The target was an anti-sigma factor antagonist from Pseudonocardia, possibly a single domain of it.

Target sequence: MSVLSSPASRGPSRPGGLDTSLTRPAPGVHVLVVDGEVDTLTAPTLGEALGALLEQEPTDAVAAVDLDGVGFLASSGLAVLIRAAHRAEAQGRALHLLGGSRAVTRPLEVTGSDRLFTLLPGLDELLGRVHGDRSTGRVRRPD

Starting minibinder, 92 residues: SRKTYTVTAETDKNGKVTVTLTSDDETVTGTIPADQLELFRKKGPKDVPVFLNFEDKDGDVQILGSLRSIKDGIVSMVYLHDDEVSDATFRV

Computed backbone of the complex, before any changes:
Amino acid sequence: MSVLSSPASRGPSRPGGLDTSLTRPAPGVHVLVVDGEVDTLTAPTLGEALGALLEQEPTDAVAAVDLDGVGFLASSGLAVLIRAAHRAEAQGRALHLLGGSRAVTRPLEVTGSDRLFTLLPGLDELLGRVHGDRSTGRVRRPD
Amino acid sequence: SRKTYTVTAETDKNGKVTVTLTSDDETVTGTIPADQLELFRKKGPKDVPVFLNFEDKDGDVQILGSLRSIKDGIVSMVYLHDDEVSDATFRV
Repeated sequence: MSVLSSPASRGPSRPGGLDTSLTRPAPGVHVLVVDGEVDTLTAPTLGEALGALLEQEPTDAVAAVDLDGVGFLASSGLAVLIRAAHRAEAQGRALHLLGGSRAVTRPLEVTGSDRLFTLLPGLDELLGRVHGDRSTGRVRRPD
Repeated sequence: SRKTYTVTAETDKNGKVTVTLTSDDETVTGTIPADQLELFRKKGPKDVPVFLNFEDKDGDVQILGSLRSIKDGIVSMVYLHDDEVSDATFRV
């Protein structure tokens, strides 16, 4: 399938831009898909989108941010993510981060902020965990 | 080419630390409240992680710092600017 059949390019059509999309790939699972570059100019947009993600009902739903489309994560973007992690914690929730190249994972690791998040390779891994019963380490209640 | 910052710190009379990163073309500042620094000293980075938002004059975060340790009044910190990591120390 050729991407040339898509008349509008969102992220790749302008350097330094950021697109966000709030999705619901499964019941009780909300994923914010982020595409582009997160810098001082775009970090406020990411912050607003993270707010919308964390305001979704019910508040015990799984919240995740898909960073696979992020090509650059500046310190301003990392600060916004850290603030969102603290908001999620205050709600009693974990904030999951999906995907991301070294452009994303390295800033998290070198600052130690990766400890604030649940990191997964992608959406498939998130959905597998949300089914909840992989049995590989789960002990069922004995009678 | 990398960007190098001079690191300075000043502690006020209440124990708040202001850390300044200065380069040829920018100055950014972050602060550590005294009680947060004392908690970090007692419990360490794993239990009390401390991140510094180094803001420019407009309040935009340009650099993120993360405290690694404090020993004998010397704080060790890493800071991230764009994709480059640097180490710094300062006295508190």

The site on the target was largely helical. One stretch supplied Ser75, Ser76, Leu78, Ala79, Ile82 and Arg83, and another Arg106, Pro107, Val110, Thr111, Ser113, Arg115 and Leu116, with loop residues Thr40, Phe72 and Gly112 completing it. All structures and outcomes here were computed, not measured. Each variant was built on and compared with the best design so far, called the reference, which began as the starting design.

Tried K46G+F51V; predicted binding to the target dropped sharply, and no reliable pose emerged. In the reference, the binder's loop residue Lys46 rested against target Arg115, while Phe51, on strand 4, covered target Ile82, Thr111, Gly112, Ser113 and Leu116. Valine probably could not span that patch, though losing the lysine may also have mattered.

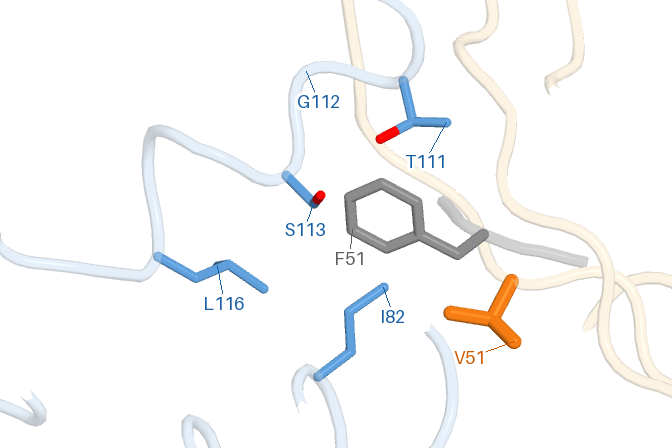
F51V overlaid on the reference pose, with the old side chain gray, the new one orange, and target Ile82, Thr111, Gly112, Ser113 and Leu116 blue. Dashes in these pictures mark polar contacts in a single prediction; the text follows the consensus of the predictions, so the two can differ.

In the Q62V+V85P variant, the modelled interaction was greatly strengthened. Binder position 62, on strand 5, only grazed the target before and after, and Pro85, on strand 7, kept valine's contact with target Val110. A backbone hydrogen bond to target Ser75 passed from binder Leu64 to Asp82. Valine favors strands and proline restricts the backbone, so either may have steadied the binder. This became the reference.

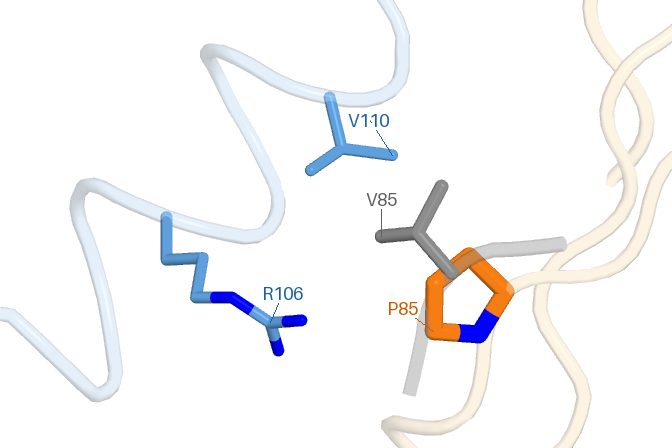
V85P beside target Arg106 and Val110.

As for N53D+S66K, it was predicted to bind far worse and could not be placed with confidence. Binder Ser66, on strand 5, had hydrogen-bonded to the backbone of target Thr111, a close fit that likely left no room for lysine. Binder Asn53, on strand 4, had only brushed target Ala79 and Arg83, but its edit could have contributed.

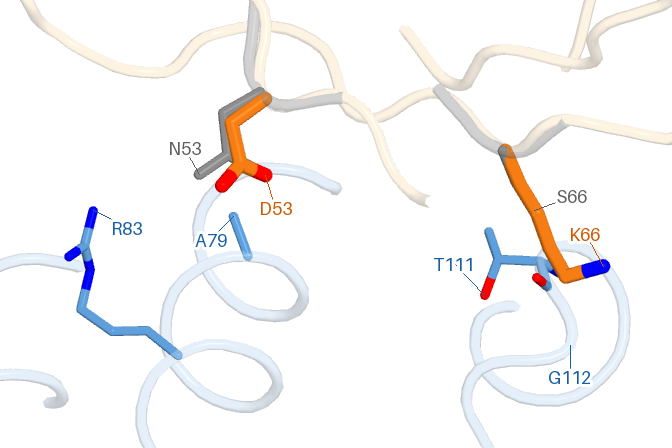
S66K and N53D overlaid on the reference pose, with target Ala79, Arg83, Thr111 and Gly112.

Tried P49L+L80K; binding fell steeply, per model, leaving no dependable pose. The binder's loop residue Pro49 had scarcely reached target Leu116, whereas Leu80, on strand 6, lay against target Pro107 and Thr111 and bonded through its backbone to target Ser75. Placing a charge in that packed position was the likelier problem.

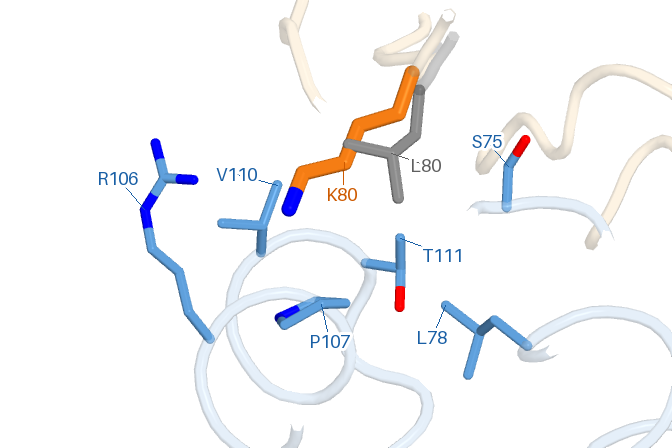
L80K overlaid on the reference pose, near target Ser75, Pro107 and Thr111.

In the K46E+L80F variant, the predicted interaction was severely weakened. Binder Phe80 kept leucine's contacts and added target Val110, but binder Asp82 lost a backbone hydrogen bond to target Ser75. Binder Glu46, like the lysine in this reference, only skimmed target Arg115, despite its complementary charge. The ring may have crowded its neighbors, though the contacts did not settle the cause.

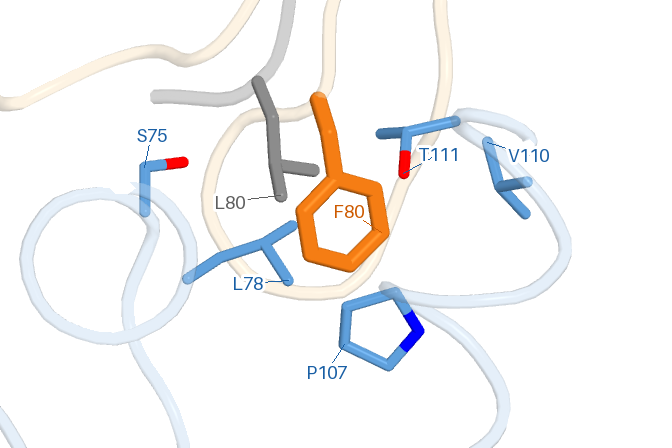
L80F among target Ser75, Pro107, Val110 and Thr111.

With L64M+P85W, expected binding was far worse, and the pose was uncertain. Binder Leu64, on strand 5, had nestled among target Leu78, Ala79, Ile82 and Thr111, a mostly nonpolar surface suited to leucine. Flexible methionine may have fitted it less well, or tryptophan may have been too bulky where binder Pro85 met target Val110.

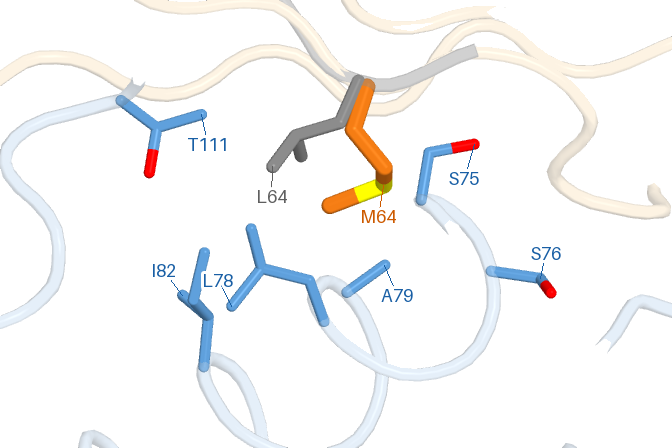
L64M overlaid on the reference pose, facing target Leu78, Ala79, Ile82 and Thr111.

Tried D82S+D83Y; computed binding dropped. In this binder loop, Ser82 gave up aspartate's backbone hydrogen bonds to target Ser75. Binder Tyr83 kept the contact with target Phe72, reached target Ala103 and Pro107, and hydrogen-bonded to the backbones of target Leu73 and Ala103. The added contacts brought no net benefit, perhaps because the loop had to rearrange.

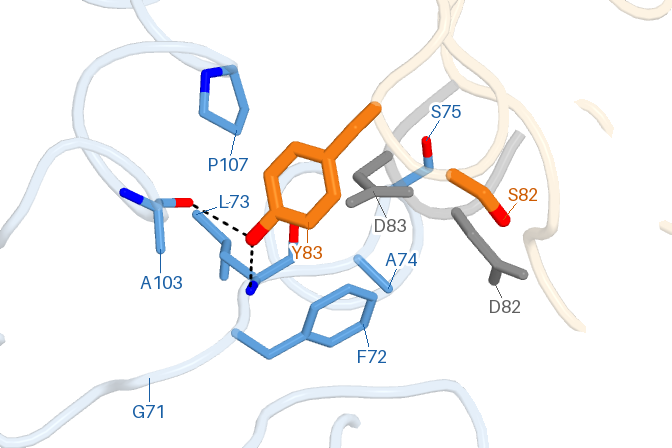
D83Y and D82S with target Phe72, Leu73, Ser75, Ala103 and Pro107.

In the V78T+H81D variant, the modelled interaction was essentially preserved. Both edits lay on the binder's strand 6, at the margin of the interface: Thr78 grazed target Val110 as valine had, and Asp81 lost histidine's faint contact with target Ser75. One backbone hydrogen bond from binder Asp82 to that serine also disappeared without evident cost. Neither edit was carried forward.

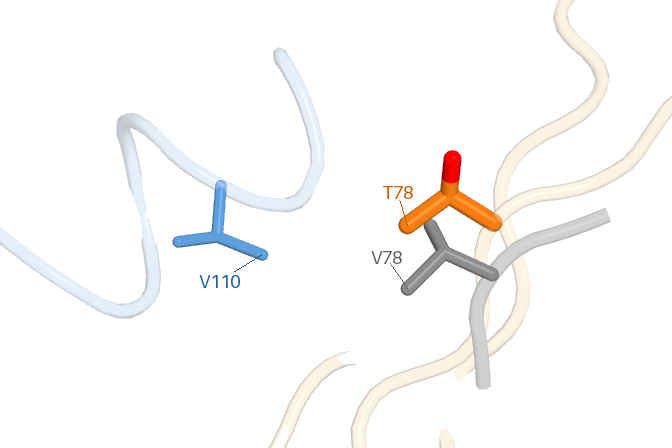
V78T next to target Val110.

As for L64S+D82R, it was predicted to bind much worse, in a different pose. Binder Ser64 touched target Val110 instead of leucine's broad patch around target Leu78 and Ile82. Binder Arg82 lost the bonds to target Ser75 and found no lasting partner. A small polar serine probably could not anchor the strand, although the charge reversal may have shared the blame.

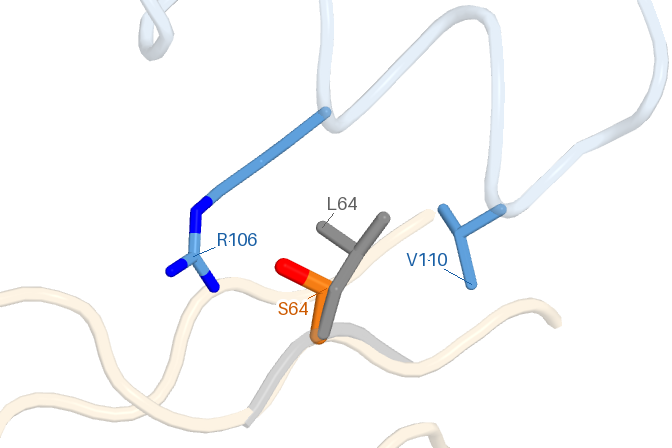
L64S with the reference binder overlaid on the new pose, near target Arg106 and Val110.

Tried F51H+D82E; binding declined, per model. Binder His51 retained target Ile82 and Ser113 and hydrogen-bonded to the backbone of target Thr111, but no longer packed against target Gly112 or Leu116. Binder Glu82 kept only a glancing contact with target Ser75. The new polar bond apparently did not offset the combined losses.

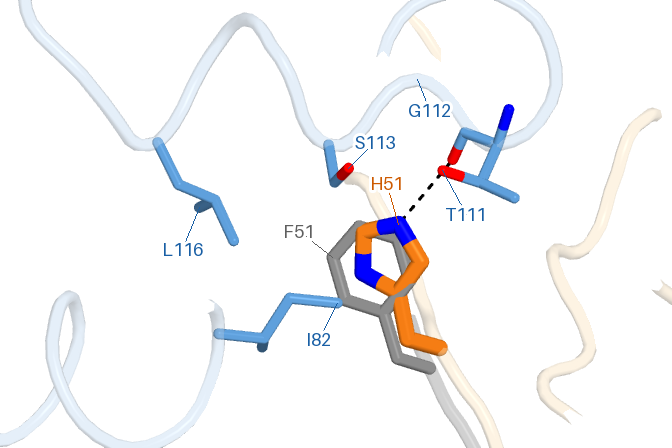
F51H against target Ile82, Thr111, Ser113 and Leu116.

In the P49L+D60N variant, the predicted interaction was strengthened. Binder Leu49 packed against target Arg115 and Leu116, where proline had hardly made contact, while loop residue Asn60 met target Thr40 as aspartate had. The backbone hydrogen bond to target Ser75 returned from binder Asp82 to Leu64. Added nonpolar packing was a plausible cause, though neither edit was tested alone. The result also pointed to Lys80 as the trouble in P49L+L80K. This became the reference.

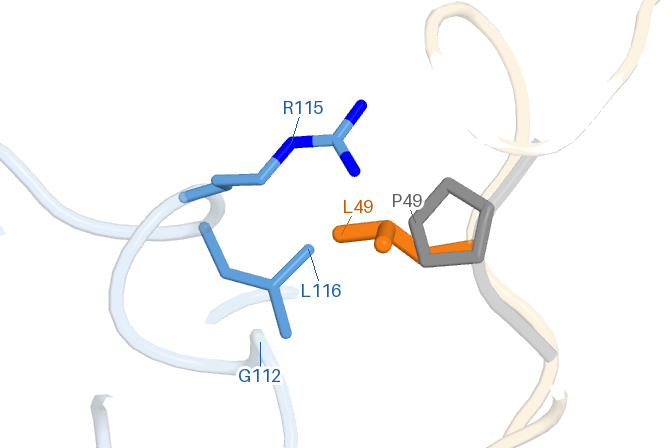
P49L beside target Gly112, Arg115 and Leu116.

With L49F+V61A, expected binding was far worse. Both binder loop positions lost a partner: Phe49 kept target Leu116 but not Arg115, and Ala61 kept target Ser76 but not Ala79. Binder Leu64 also lost its hydrogen bond to target Ser75. The ring may have been poorly shaped for its spot, and alanine too short.

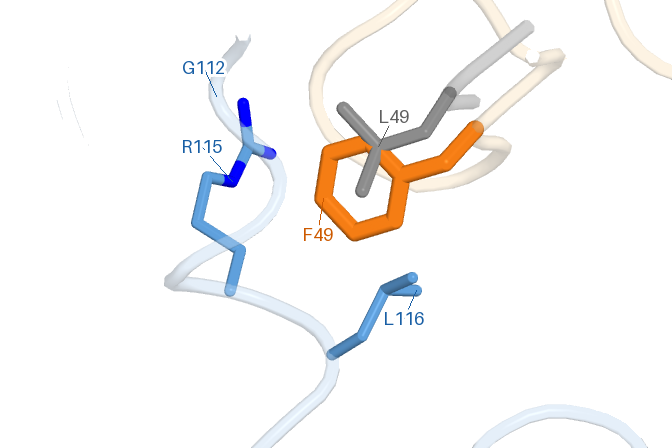
L49F beside target Gly112, Arg115 and Leu116.

Tried F51Y+L80T; predicted binding fell sharply, with no trustworthy pose. Tyrosine added a hydroxyl to the binder ring that had faced target Ile82 and Leu116, and threonine shortened the side chain that had met target Pro107 and Thr111. Either could have spoiled the packing by bringing a polar group into it.

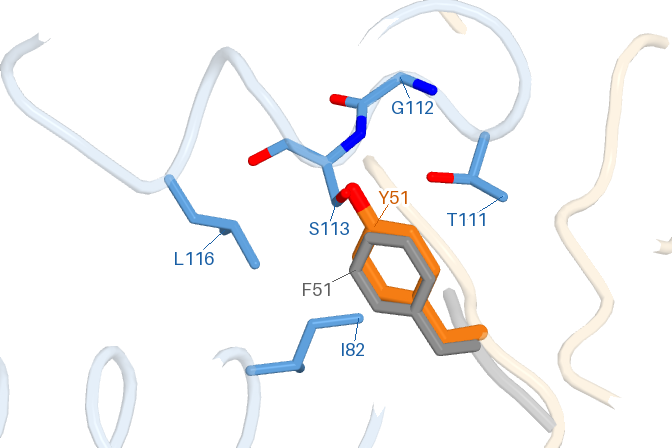
F51Y overlaid on the reference pose, with target Ile82, Thr111, Ser113 and Leu116.

In the P45G+D47K variant, the computed interaction held roughly steady. In this binder loop, Gly45 kept proline's backbone hydrogen bond to target Arg115, which Lys47, like aspartate, only brushed. Neither side chain seemed to contribute much. Binder Leu64 lost contact with target Ala79, and its bond to target Ser75 shifted to binder Asp82. The reference stayed unchanged.

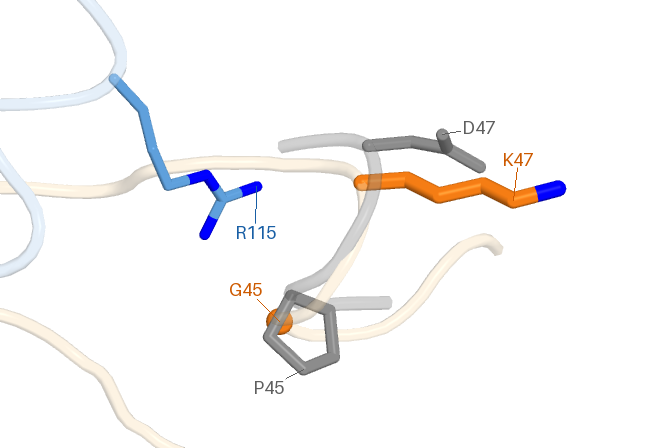
P45G and D47K near target Arg115.

As for V61F+P85A, it was predicted to bind worse. Binder Phe61 added target Ser75 to valine's contacts, and binder Val62, Leu80 and Asp82 made new contacts with that serine. However, binder Asn60 left target Thr40, and binder Leu64 lost both target Ala79 and its bond to target Ser75. Binder Ala85 only skimmed target Arg106 and Val110. The lost packing may have outweighed the gains.

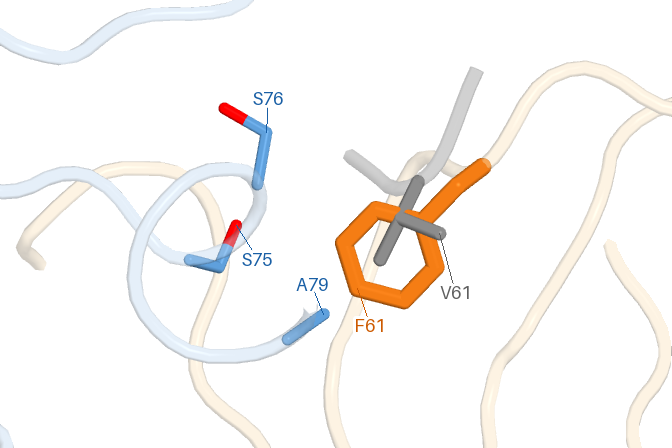
V61F with target Ser75, Ser76 and Ala79.

Tried K46Y+L64H; modelled binding dropped steeply, and the pose was unresolved. Polar histidine was probably a poor substitute for binder Leu64 against target Leu78, Ala79 and Ile82. Binder Lys46 had bonded to target Arg115 through its backbone, which tyrosine could in principle also do, though a disturbed loop remained possible.

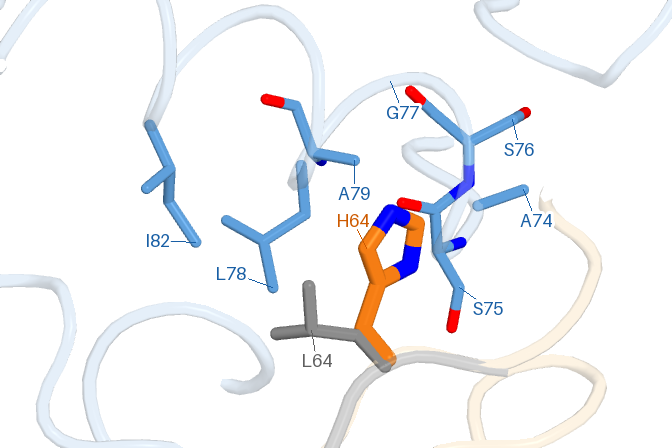
L64H overlaid on the reference pose, near target Ser75, Leu78, Ala79 and Ile82.

In the F51V+S66L variant, the predicted interaction was greatly weakened, and no convincing pose was found. Valine removed the binder ring that had spanned target Ile82 and Leu116, while leucine replaced the small serine bonded to the backbone of target Thr111. One side chain was likely too small and the other too large.

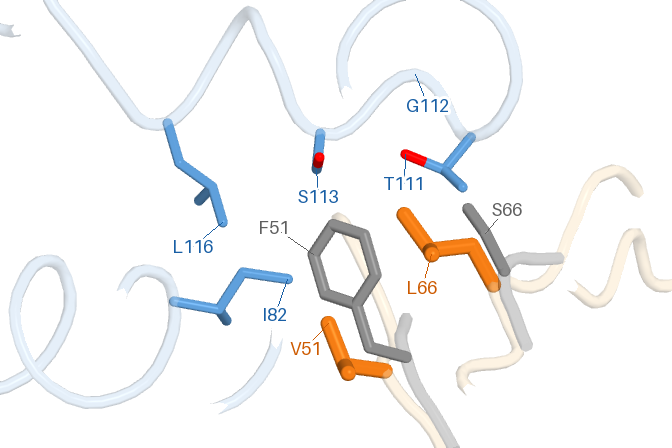
F51V and S66L with target Ile82, Thr111, Gly112 and Leu116.

With K46Q+L80T, expected binding was far worse, again without a reliable pose. Threonine probably lacked the nonpolar reach of binder Leu80 toward target Pro107 and Thr111. Still, every variant that edited binder Lys46, beside target Arg115, also fared badly, so the two effects could not be separated.

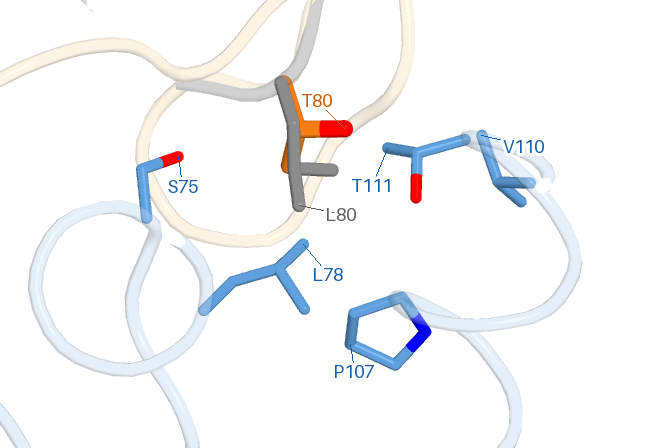
L80T overlaid on the reference pose, near target Ser75, Pro107 and Thr111.

The best design overall carried P49L+D60N+Q62V+V85P. It was predicted to bind far better than the start, with a confidently modelled interface.

Final sequence: SRKTYTVTAETDKNGKVTVTLTSDDETVTGTIPADQLELFRKKGPKDVLVFLNFEDKDGNVVILGSLRSIKDGIVSMVYLHDDEPSDATFRV

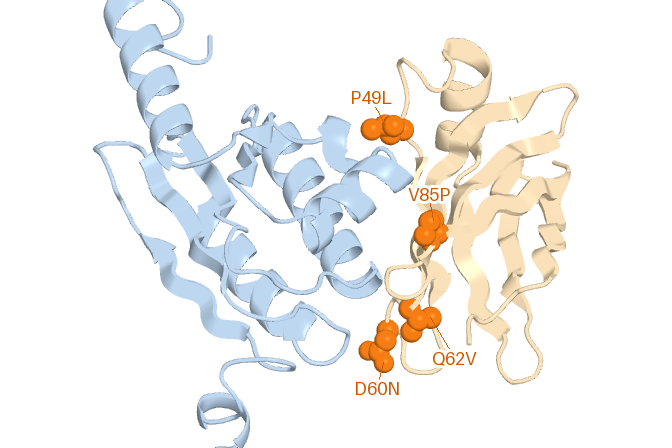
The final complex, with the target pale blue, the binder pale orange and the side chains that differ from the start as orange spheres.

Taken together, the predictions favored a binder with a closely fitted nonpolar center: Phe51 against target Ile82 and Leu116, Leu64 against target Leu78, Ala79 and Ile82, and Leu80 against target Pro107. All three also met target Thr111, whose backbone was bonded by the binder's small Ser66. Around them, the favored side chains were of moderate size: Leu49 at target Arg115 and Leu116, Asn60 at target Thr40, Val61 at target Ser76 and Ala79, and Pro85 at target Val110. Backbone hydrogen bonds tied binder Pro45 and Lys46 to target Arg115, and binder Leu64 and Leu80 to target Ser75, while binder Arg68 bonded to the backbone of target Val110.

Because edits came in pairs, preferences at single positions remained inferences. Within that limit, the predictions favored retaining Lys46 and Asp82 in the binder and avoiding polar, charged or reshaped side chains at its positions 51, 64 and 80, longer ones at 66, and aromatic rings at 49, 61, 83 and 85. The edits tried at binder positions 45, 47, 78 and 81 made little predicted difference.